# Substitutions in a helical minibinder against a PRD domain-containing protein

The starting design is a 90-residue minibinder that lays its second and third helices against a PRD domain-containing protein from Bacillaceae. All structures and binding effects described here are predicted by computation rather than measured in a laboratory.

Target sequence: MNKLEMNKKLTILLEGQIITKQAYDVTNQTYDFLAAKFNKEPIENSEMFWTHMCMALARIEKGEELEGPSQAVVDDIYQTPYMEEIKEVIEFVKDQLHHEFPKEEQDYFYLHLHGVMENNK

Starting binder: NKEKKKKETRRVRRRLRRKFRRFAKRYRDFEENGDPSRREIRRLMIELEYFIAEVLNILAEDDDDDDEIKKMLKELIKAYKRVRKEFRRR

In silico complex, binder last:
Amino acid sequence: MNKLEMNKKLTILLEGQIITKQAYDVTNQTYDFLAAKFNKEPIENSEMFWTHMCMALARIEKGEELEGPSQAVVDDIYQTPYMEEIKEVIEFVKDQLHHEFPKEEQDYFYLHLHGVMENNK
Amino acid sequence: NKEKKKKETRRVRRRLRRKFRRFAKRYRDFEENGDPSRREIRRLMIELEYFIAEVLNILAEDDDDDDEIKKMLKELIKAYKRVRKEFRRR
């Protein structure tokens, strides 16, 4: 998905008041961060990720609780060969959002970013 | 190629309509339940997130300005906001 296509989707979510301006901006900054990391655009097979990410950021800002993935799924995700790269992305997002990540949301980020790393590395 | 693309679009639209009808039934059950559990609310909220993401992808991939798909998305967004409000109250 290229950045223009992503922003069309994010604008719909923003106008629908599902996400915040901060979630919109941080998602765009993360796109640029990942595009630089992969040295390419479009970021392949990422269409579901951007929607999940920006909606998760809006939940984090509002302190809304969510149940995390099952422990079996979490254990599998922690075996990812991309752990260091995923941690870099999560730290970047935390820095831009100025917000803690609840463990449950962080585990979903591991899940989604593993898929993005597999399709673009 | 135009004929194959039109058939593909009709298949996707049929699938979305069927999925939307199933969702609409579950959403009506949610609205009629005066005391839904936190687990039921959370499950519906996650389902809405995935369905919104799916519909957004179809709109982004298709150059065709499909009013039915856009209307479906507006209803999903409205439902998500209501379910999120109920989840926050719990």

On binder helix 2, Leu56 rests against target Lys9, Ile12 and Leu13, and Ala53 against target Met48 and Thr51. Binder Glu49 hydrogen-bonds to target His52 and forms a salt bridge with target Arg59. On helix 3, Ile77 and Tyr80 meet target Ile18. Arginines from both helices line the target loop from Glu64 to Glu67.

Each mutant is made from, and compared with, the best binder so far, called the reference.

## p.Ala60Gln

With p.Ala60Gln, predicted affinity is higher. In this binder loop, alanine touches target Lys9, whereas glutamine has no stable partner. Nearby, the hydrogen bond to Lys9 passes from binder Asn57 to the backbone of binder Leu56, and Asn57 reaches target Met48, so the benefit may be indirect. This mutant becomes the reference.

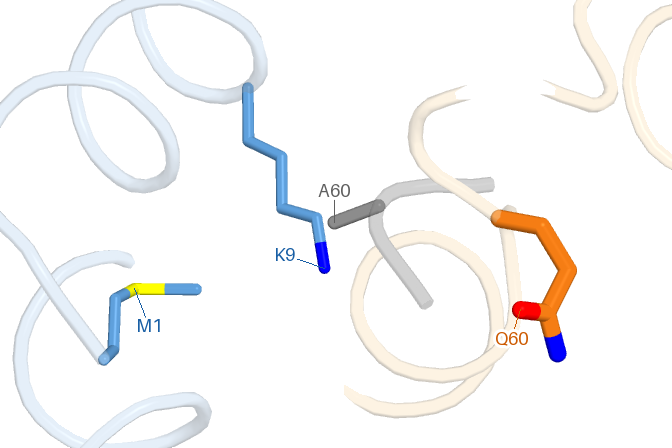
The p.Ala60Gln site, with the old side chain in gray, the new one in orange, and target Met1 and Lys9 in blue. The close-ups each come from a single predicted structure, whose polar contacts are dashed; some don't hold up in repeat predictions, and the text doesn't count them.

## p.Tyr50Asn and p.Leu56Tyr

Combining p.Tyr50Asn and p.Leu56Tyr gives far lower predicted affinity. In the reference, these helix 2 residues cover target His52 and the target patch around Ile12, respectively. The mutant cannot be placed reliably, so its contacts are unknown. Loss of a ring at 50, crowding at 56, or both could be responsible.

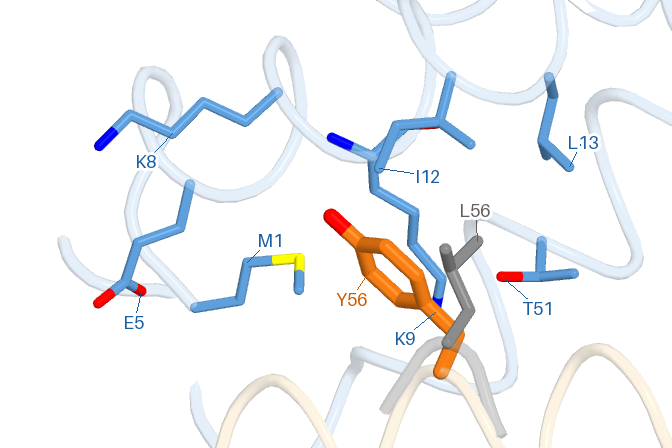
The p.Leu56Tyr site, with target residues including Lys9, Ile12, Leu13 and Thr51.

## p.Asp64Met

Predicted affinity is essentially unchanged by p.Asp64Met. Neither side chain at this helix 3 position engages the target consistently, so the added hydrophobic surface probably has nothing to lie against.

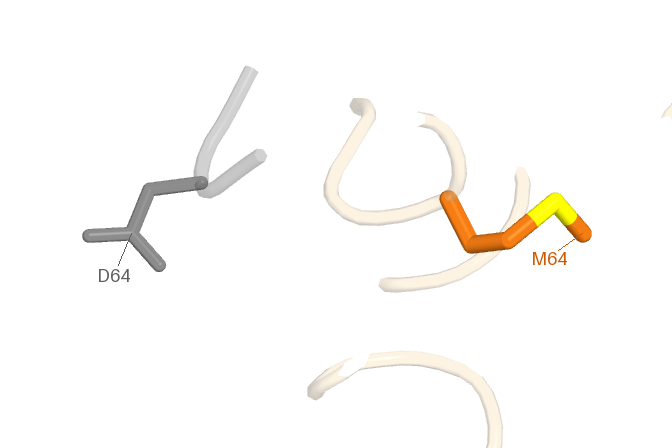
The p.Asp64Met site, with the old binder overlaid on the new pose and no target residue near enough to draw.

## p.Tyr50Phe and p.Leu73Met

The pair p.Tyr50Phe and p.Leu73Met leaves predicted affinity about the same. Binder Phe50 keeps the contact with target His52 and adds target Tyr108 and His112. On helix 3, Met73 only grazes target Ile12, as leucine does, and now Leu13 too. The tyrosine hydroxyl appears dispensable.

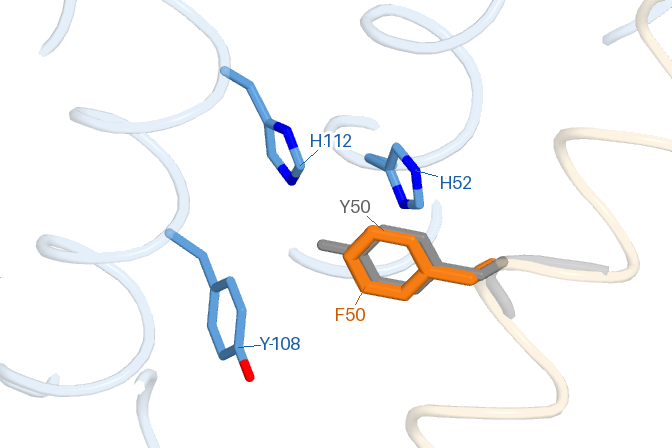
The p.Tyr50Phe substitution beside target His52, Tyr108 and His112.

## p.Met45Arg

No clear change in predicted affinity follows p.Met45Arg. This helix 2 position trades hydrophobic contact with target Leu66 for a salt bridge to target Glu64 and a hydrogen bond to the backbone of target Glu65. The polar gains may simply offset the lost packing and the cost of shedding water.

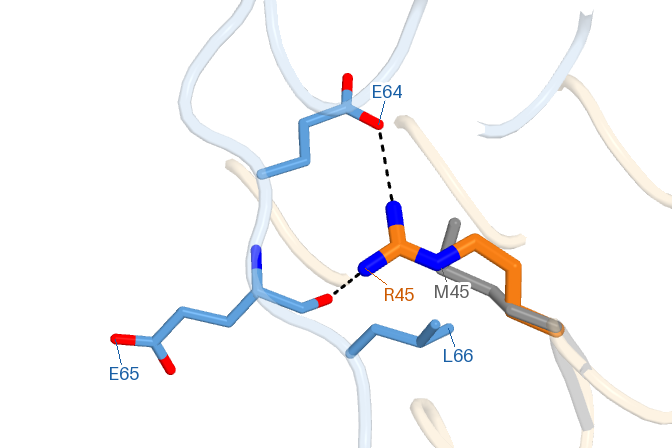
The p.Met45Arg site with target Glu64, Glu65 and Leu66.

## p.Arg39Lys and p.Glu61Asp

Together, p.Arg39Lys and p.Glu61Asp keep predicted affinity level. Binder position 39, on helix 2, loses its salt bridge to target Glu67, while the previously unengaged loop position 61 gains one to target Lys8. The effects plausibly cancel.

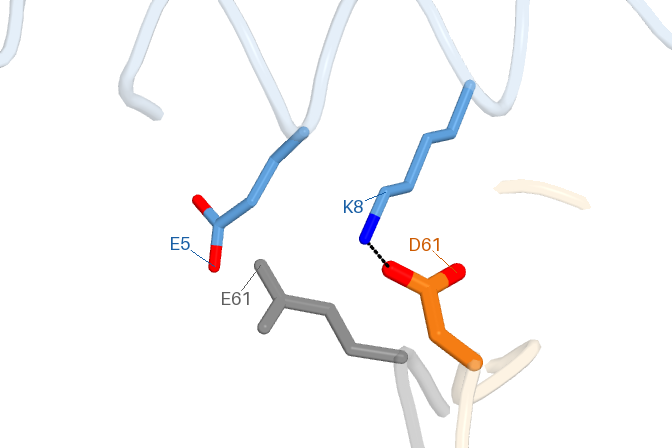
The p.Glu61Asp substitution near target Glu5 and Lys8.

## p.Ala53Ile

Predicted affinity is lower with p.Ala53Ile. Isoleucine retains alanine's contacts with target Met48 and Thr51 and extends to target His52 and Met55. More contact need not mean a better fit: a bulky, branched side chain probably crowds a place where helix 2 approaches the target closely.

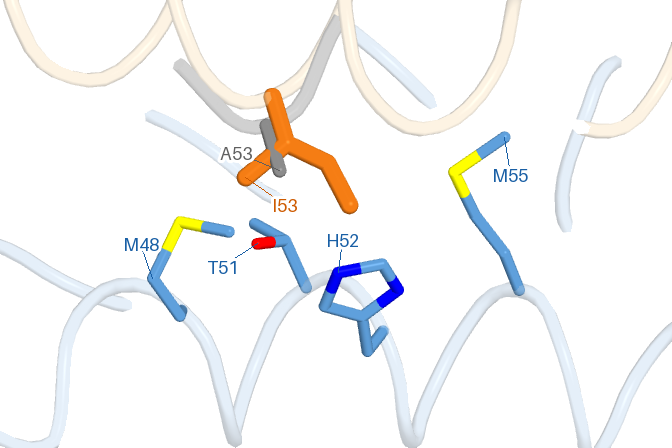
The p.Ala53Ile site among target Met48, Thr51, His52 and Met55.

## p.Leu56Phe and p.Glu61Lys

The mutant carrying p.Leu56Phe and p.Glu61Lys has lower predicted affinity. Phenylalanine meets target Lys9, Ile12 and Leu13 just as leucine does, and binder position 61 remains unengaged. Elsewhere, binder Asn57, Ile77 and Lys81 lose their packing against target Glu47, Gly16 and Ile18, respectively. The ring may shift the binder, although the charge reversal cannot be excluded as a cause.

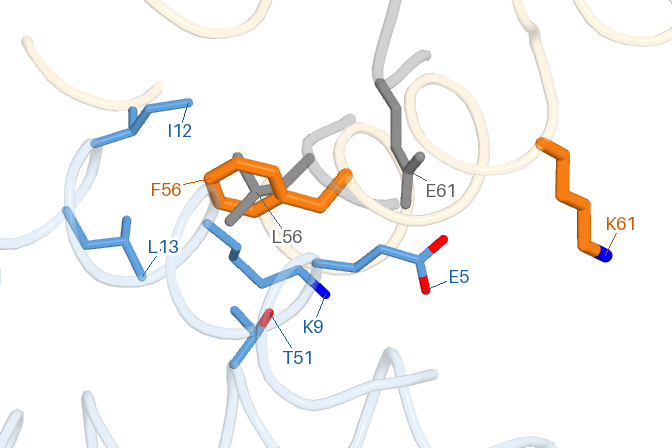
The p.Leu56Phe and p.Glu61Lys sites with target Glu5, Lys9, Ile12, Leu13 and Thr51.

## p.Ile77Asp

With p.Ile77Asp, predicted affinity is far lower. Isoleucine on helix 3 lies against target Gly16 and Ile18, whereas aspartate keeps only Ile18. A carboxylate on this nonpolar surface probably gives up water without finding a compensating partner.

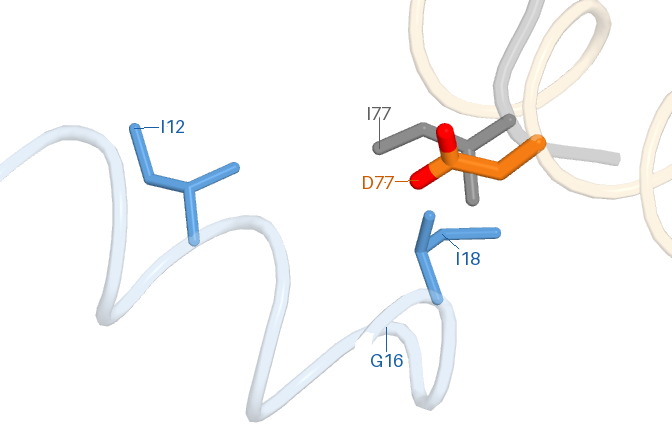
The p.Ile77Asp substitution beside target Ile12, Gly16 and Ile18.

## p.Glu54Leu

The p.Glu54Leu mutant roughly matches the reference in predicted affinity. Glutamate and leucine alike merely brush target Met48, suggesting that this helix 2 position is too peripheral for hydrophobicity to help.

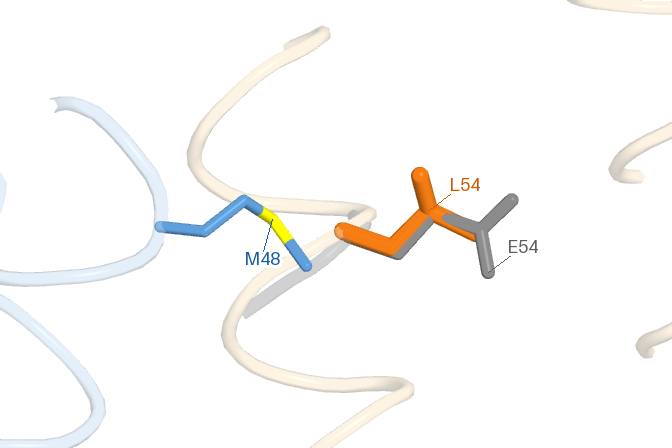
The p.Glu54Leu site with target Met48.

## p.Tyr50Trp

Predicted affinity holds steady with p.Tyr50Trp. The larger ring preserves the contact with target His52 and also reaches target His112. As with phenylalanine, the site seems to accept another aromatic residue without rewarding it.

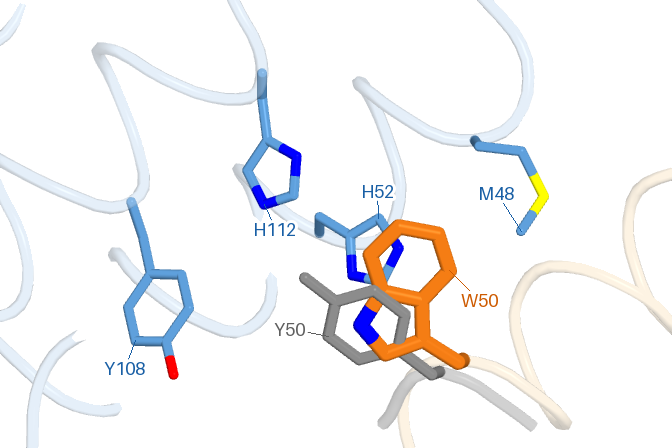
The p.Tyr50Trp substitution with target Met48, His52, Tyr108 and His112.

## p.Leu56Glu and p.Tyr80Asp

Introducing p.Leu56Glu with p.Tyr80Asp lowers predicted affinity. Binder Glu56 gains a hydrogen bond to target Thr51 but loses target Ile12. Binder Asp80 scarcely reaches target Ile18 and Met55, which tyrosine covers. Both substitutions put charge against hydrophobic surface, and either could account for the decline.

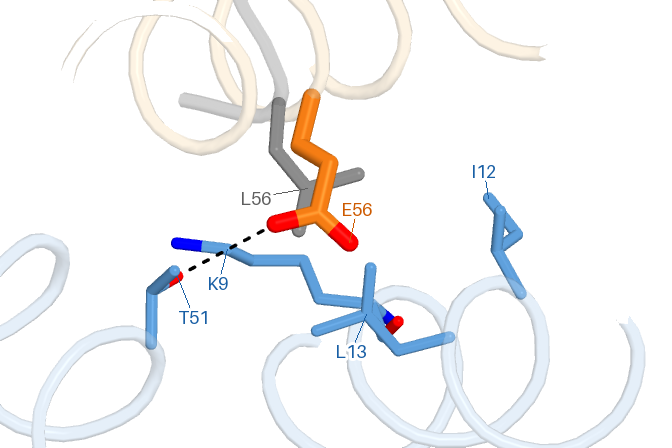
The p.Leu56Glu site with target Lys9, Ile12, Leu13 and Thr51.

## p.Met45Ile

For p.Met45Ile, predicted affinity is lower. Both side chains touch target Leu66, and the mixed gains and losses elsewhere offer no clear explanation. Since arginine is tolerated here, the position may prefer a long, flexible side chain to one branched near the backbone.

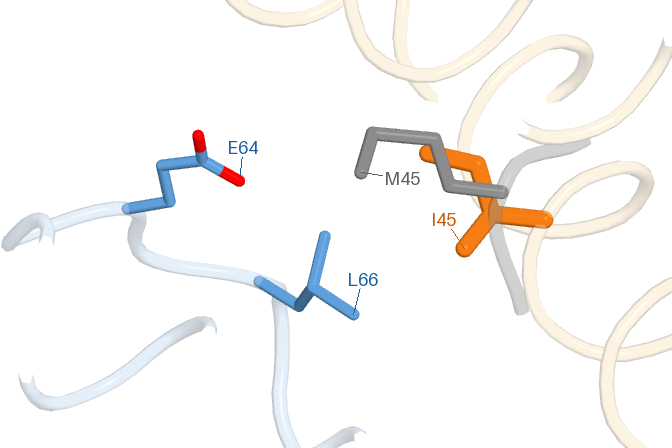
The p.Met45Ile substitution near target Glu64 and Leu66.

## p.Arg42Ile and p.Ile77Met

Pairing p.Arg42Ile with p.Ile77Met yields higher predicted affinity. On helix 2, position 42 gives up its salt bridge and hydrogen bond to target Glu65, keeps target Leu66 and adds target Glu67. Binder Met77 retains target Gly16 and Ile18 while extending to target Ile12 and Leu13. Better nonpolar coverage is a likely reason, but neither substitution is tested alone. This mutant, which retains p.Ala60Gln, becomes the reference.

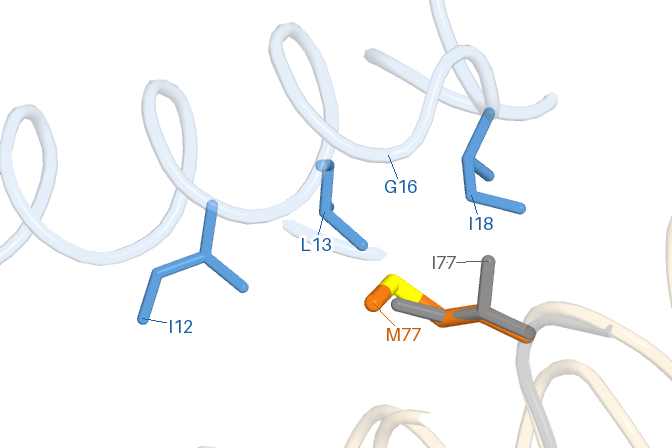
The p.Ile77Met site with target Ile12, Leu13, Gly16 and Ile18.

## p.Glu3Arg

The charge reversal p.Glu3Arg makes little difference to predicted affinity. Neither residue makes lasting contact with the target, consistent with binder helix 1 lying outside the interface.

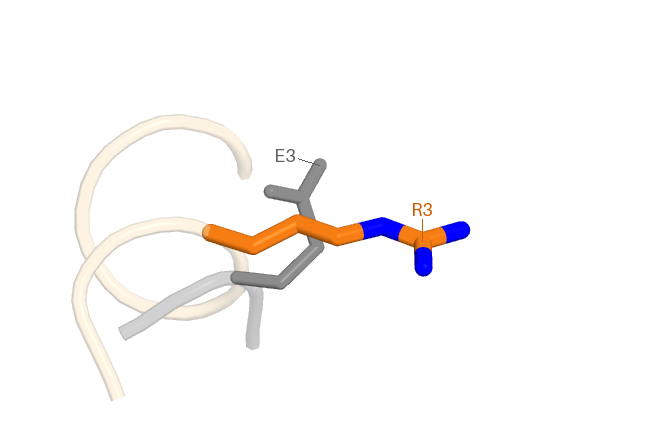
The p.Glu3Arg site, with no target residue close enough to show.

## p.Lys81Tyr and p.Phe87Tyr

Predicted affinity is lower when p.Lys81Tyr accompanies p.Phe87Tyr on helix 3. Binder Lys81 hydrogen-bonds to the backbone of target Gly16 and lies along target Gln17 and Ile18; tyrosine loses that bond and only skims those residues. Binder Tyr87 keeps target Glu64 but exchanges target Leu66 for Glu65, hydrogen-bonding to its backbone. The loss at 81 seems the likelier cause, though it is not isolated.

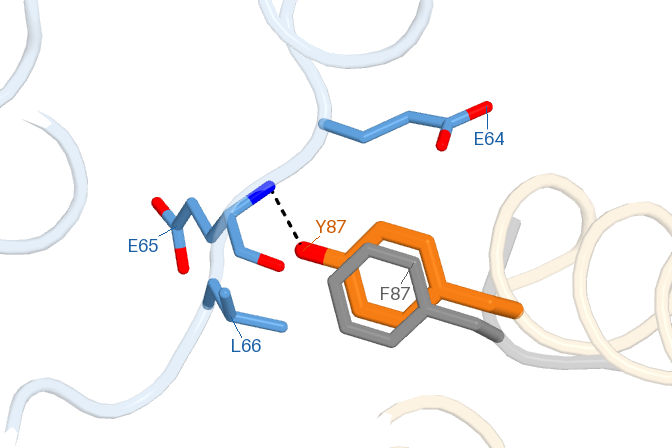
The p.Phe87Tyr substitution beside target Glu64, Glu65 and Leu66.

## p.Phe87Trp

With p.Phe87Trp, predicted affinity is about the same. Tryptophan leaves target Glu64 and Leu66 to rest on target Glu65 and hydrogen-bond to its backbone, apparently an even exchange.

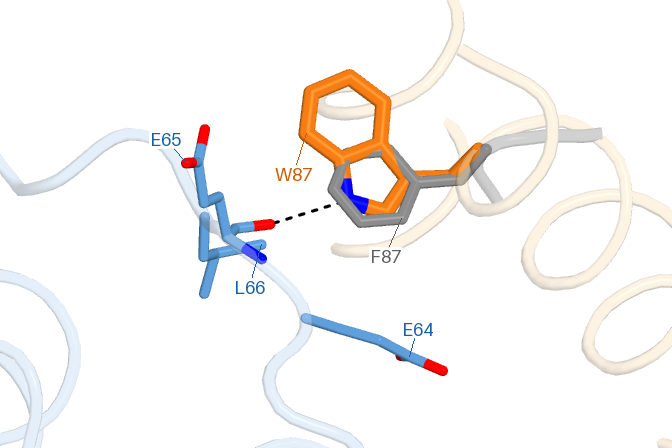
The p.Phe87Trp site with target Glu64, Glu65 and Leu66.

## The design with p.Arg42Ile, p.Ala60Gln and p.Ile77Met

The best design carries p.Arg42Ile, p.Ala60Gln and p.Ile77Met. Its predicted affinity is far higher than that of the starting design, and its interface is modelled with confidence.

Final binder: NKEKKKKETRRVRRRLRRKFRRFAKRYRDFEENGDPSRREIIRLMIELEYFIAEVLNILQEDDDDDDEIKKMLKELMKAYKRVRKEFRRR

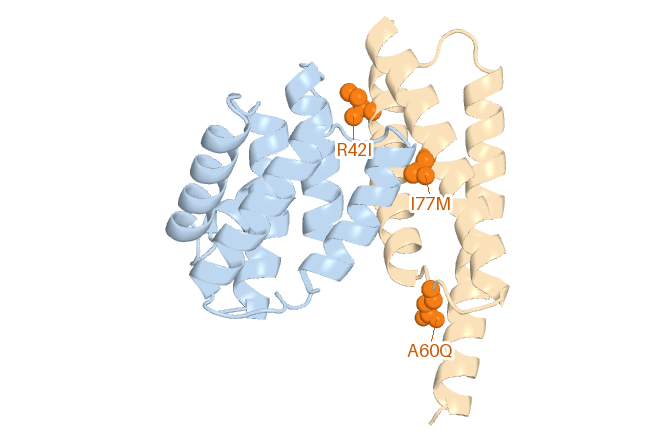
The final complex, with the target in pale blue, the binder in pale orange and the side chains that differ from the start as orange spheres.

The predictions favor a binder that covers target Ile12, Leu13, Ile18 and Met55 with well-fitted hydrophobic groups, here Leu56, Met77 and Tyr80. They favor alanine over isoleucine at binder position 53, and glutamine over alanine at 60, perhaps indirectly. Beside target Leu66, the preferred design has isoleucine at 42, whose contribution cannot be separated from that of Met77, and a long, flexible residue at 45. Binder positions 50 and 87 accept more than one aromatic side chain.

Polar contacts complete the modelled interface: binder Lys81 with the target Gly16 backbone, binder Glu49 with target His52 and Arg59, and binder Arg84 and Arg88 with target Glu64. Of these binder residues, only Lys81 is varied.

The predictions argue most directly against aspartate at 77 and isoleucine at 45 or 53. Paired substitutions also suggest avoiding aromatic or acidic residues at 56, aspartate at 80, tyrosine at 81 and possibly asparagine at 50. Extra salt bridges or hydrophobic groups at the periphery bring no clear predicted gain.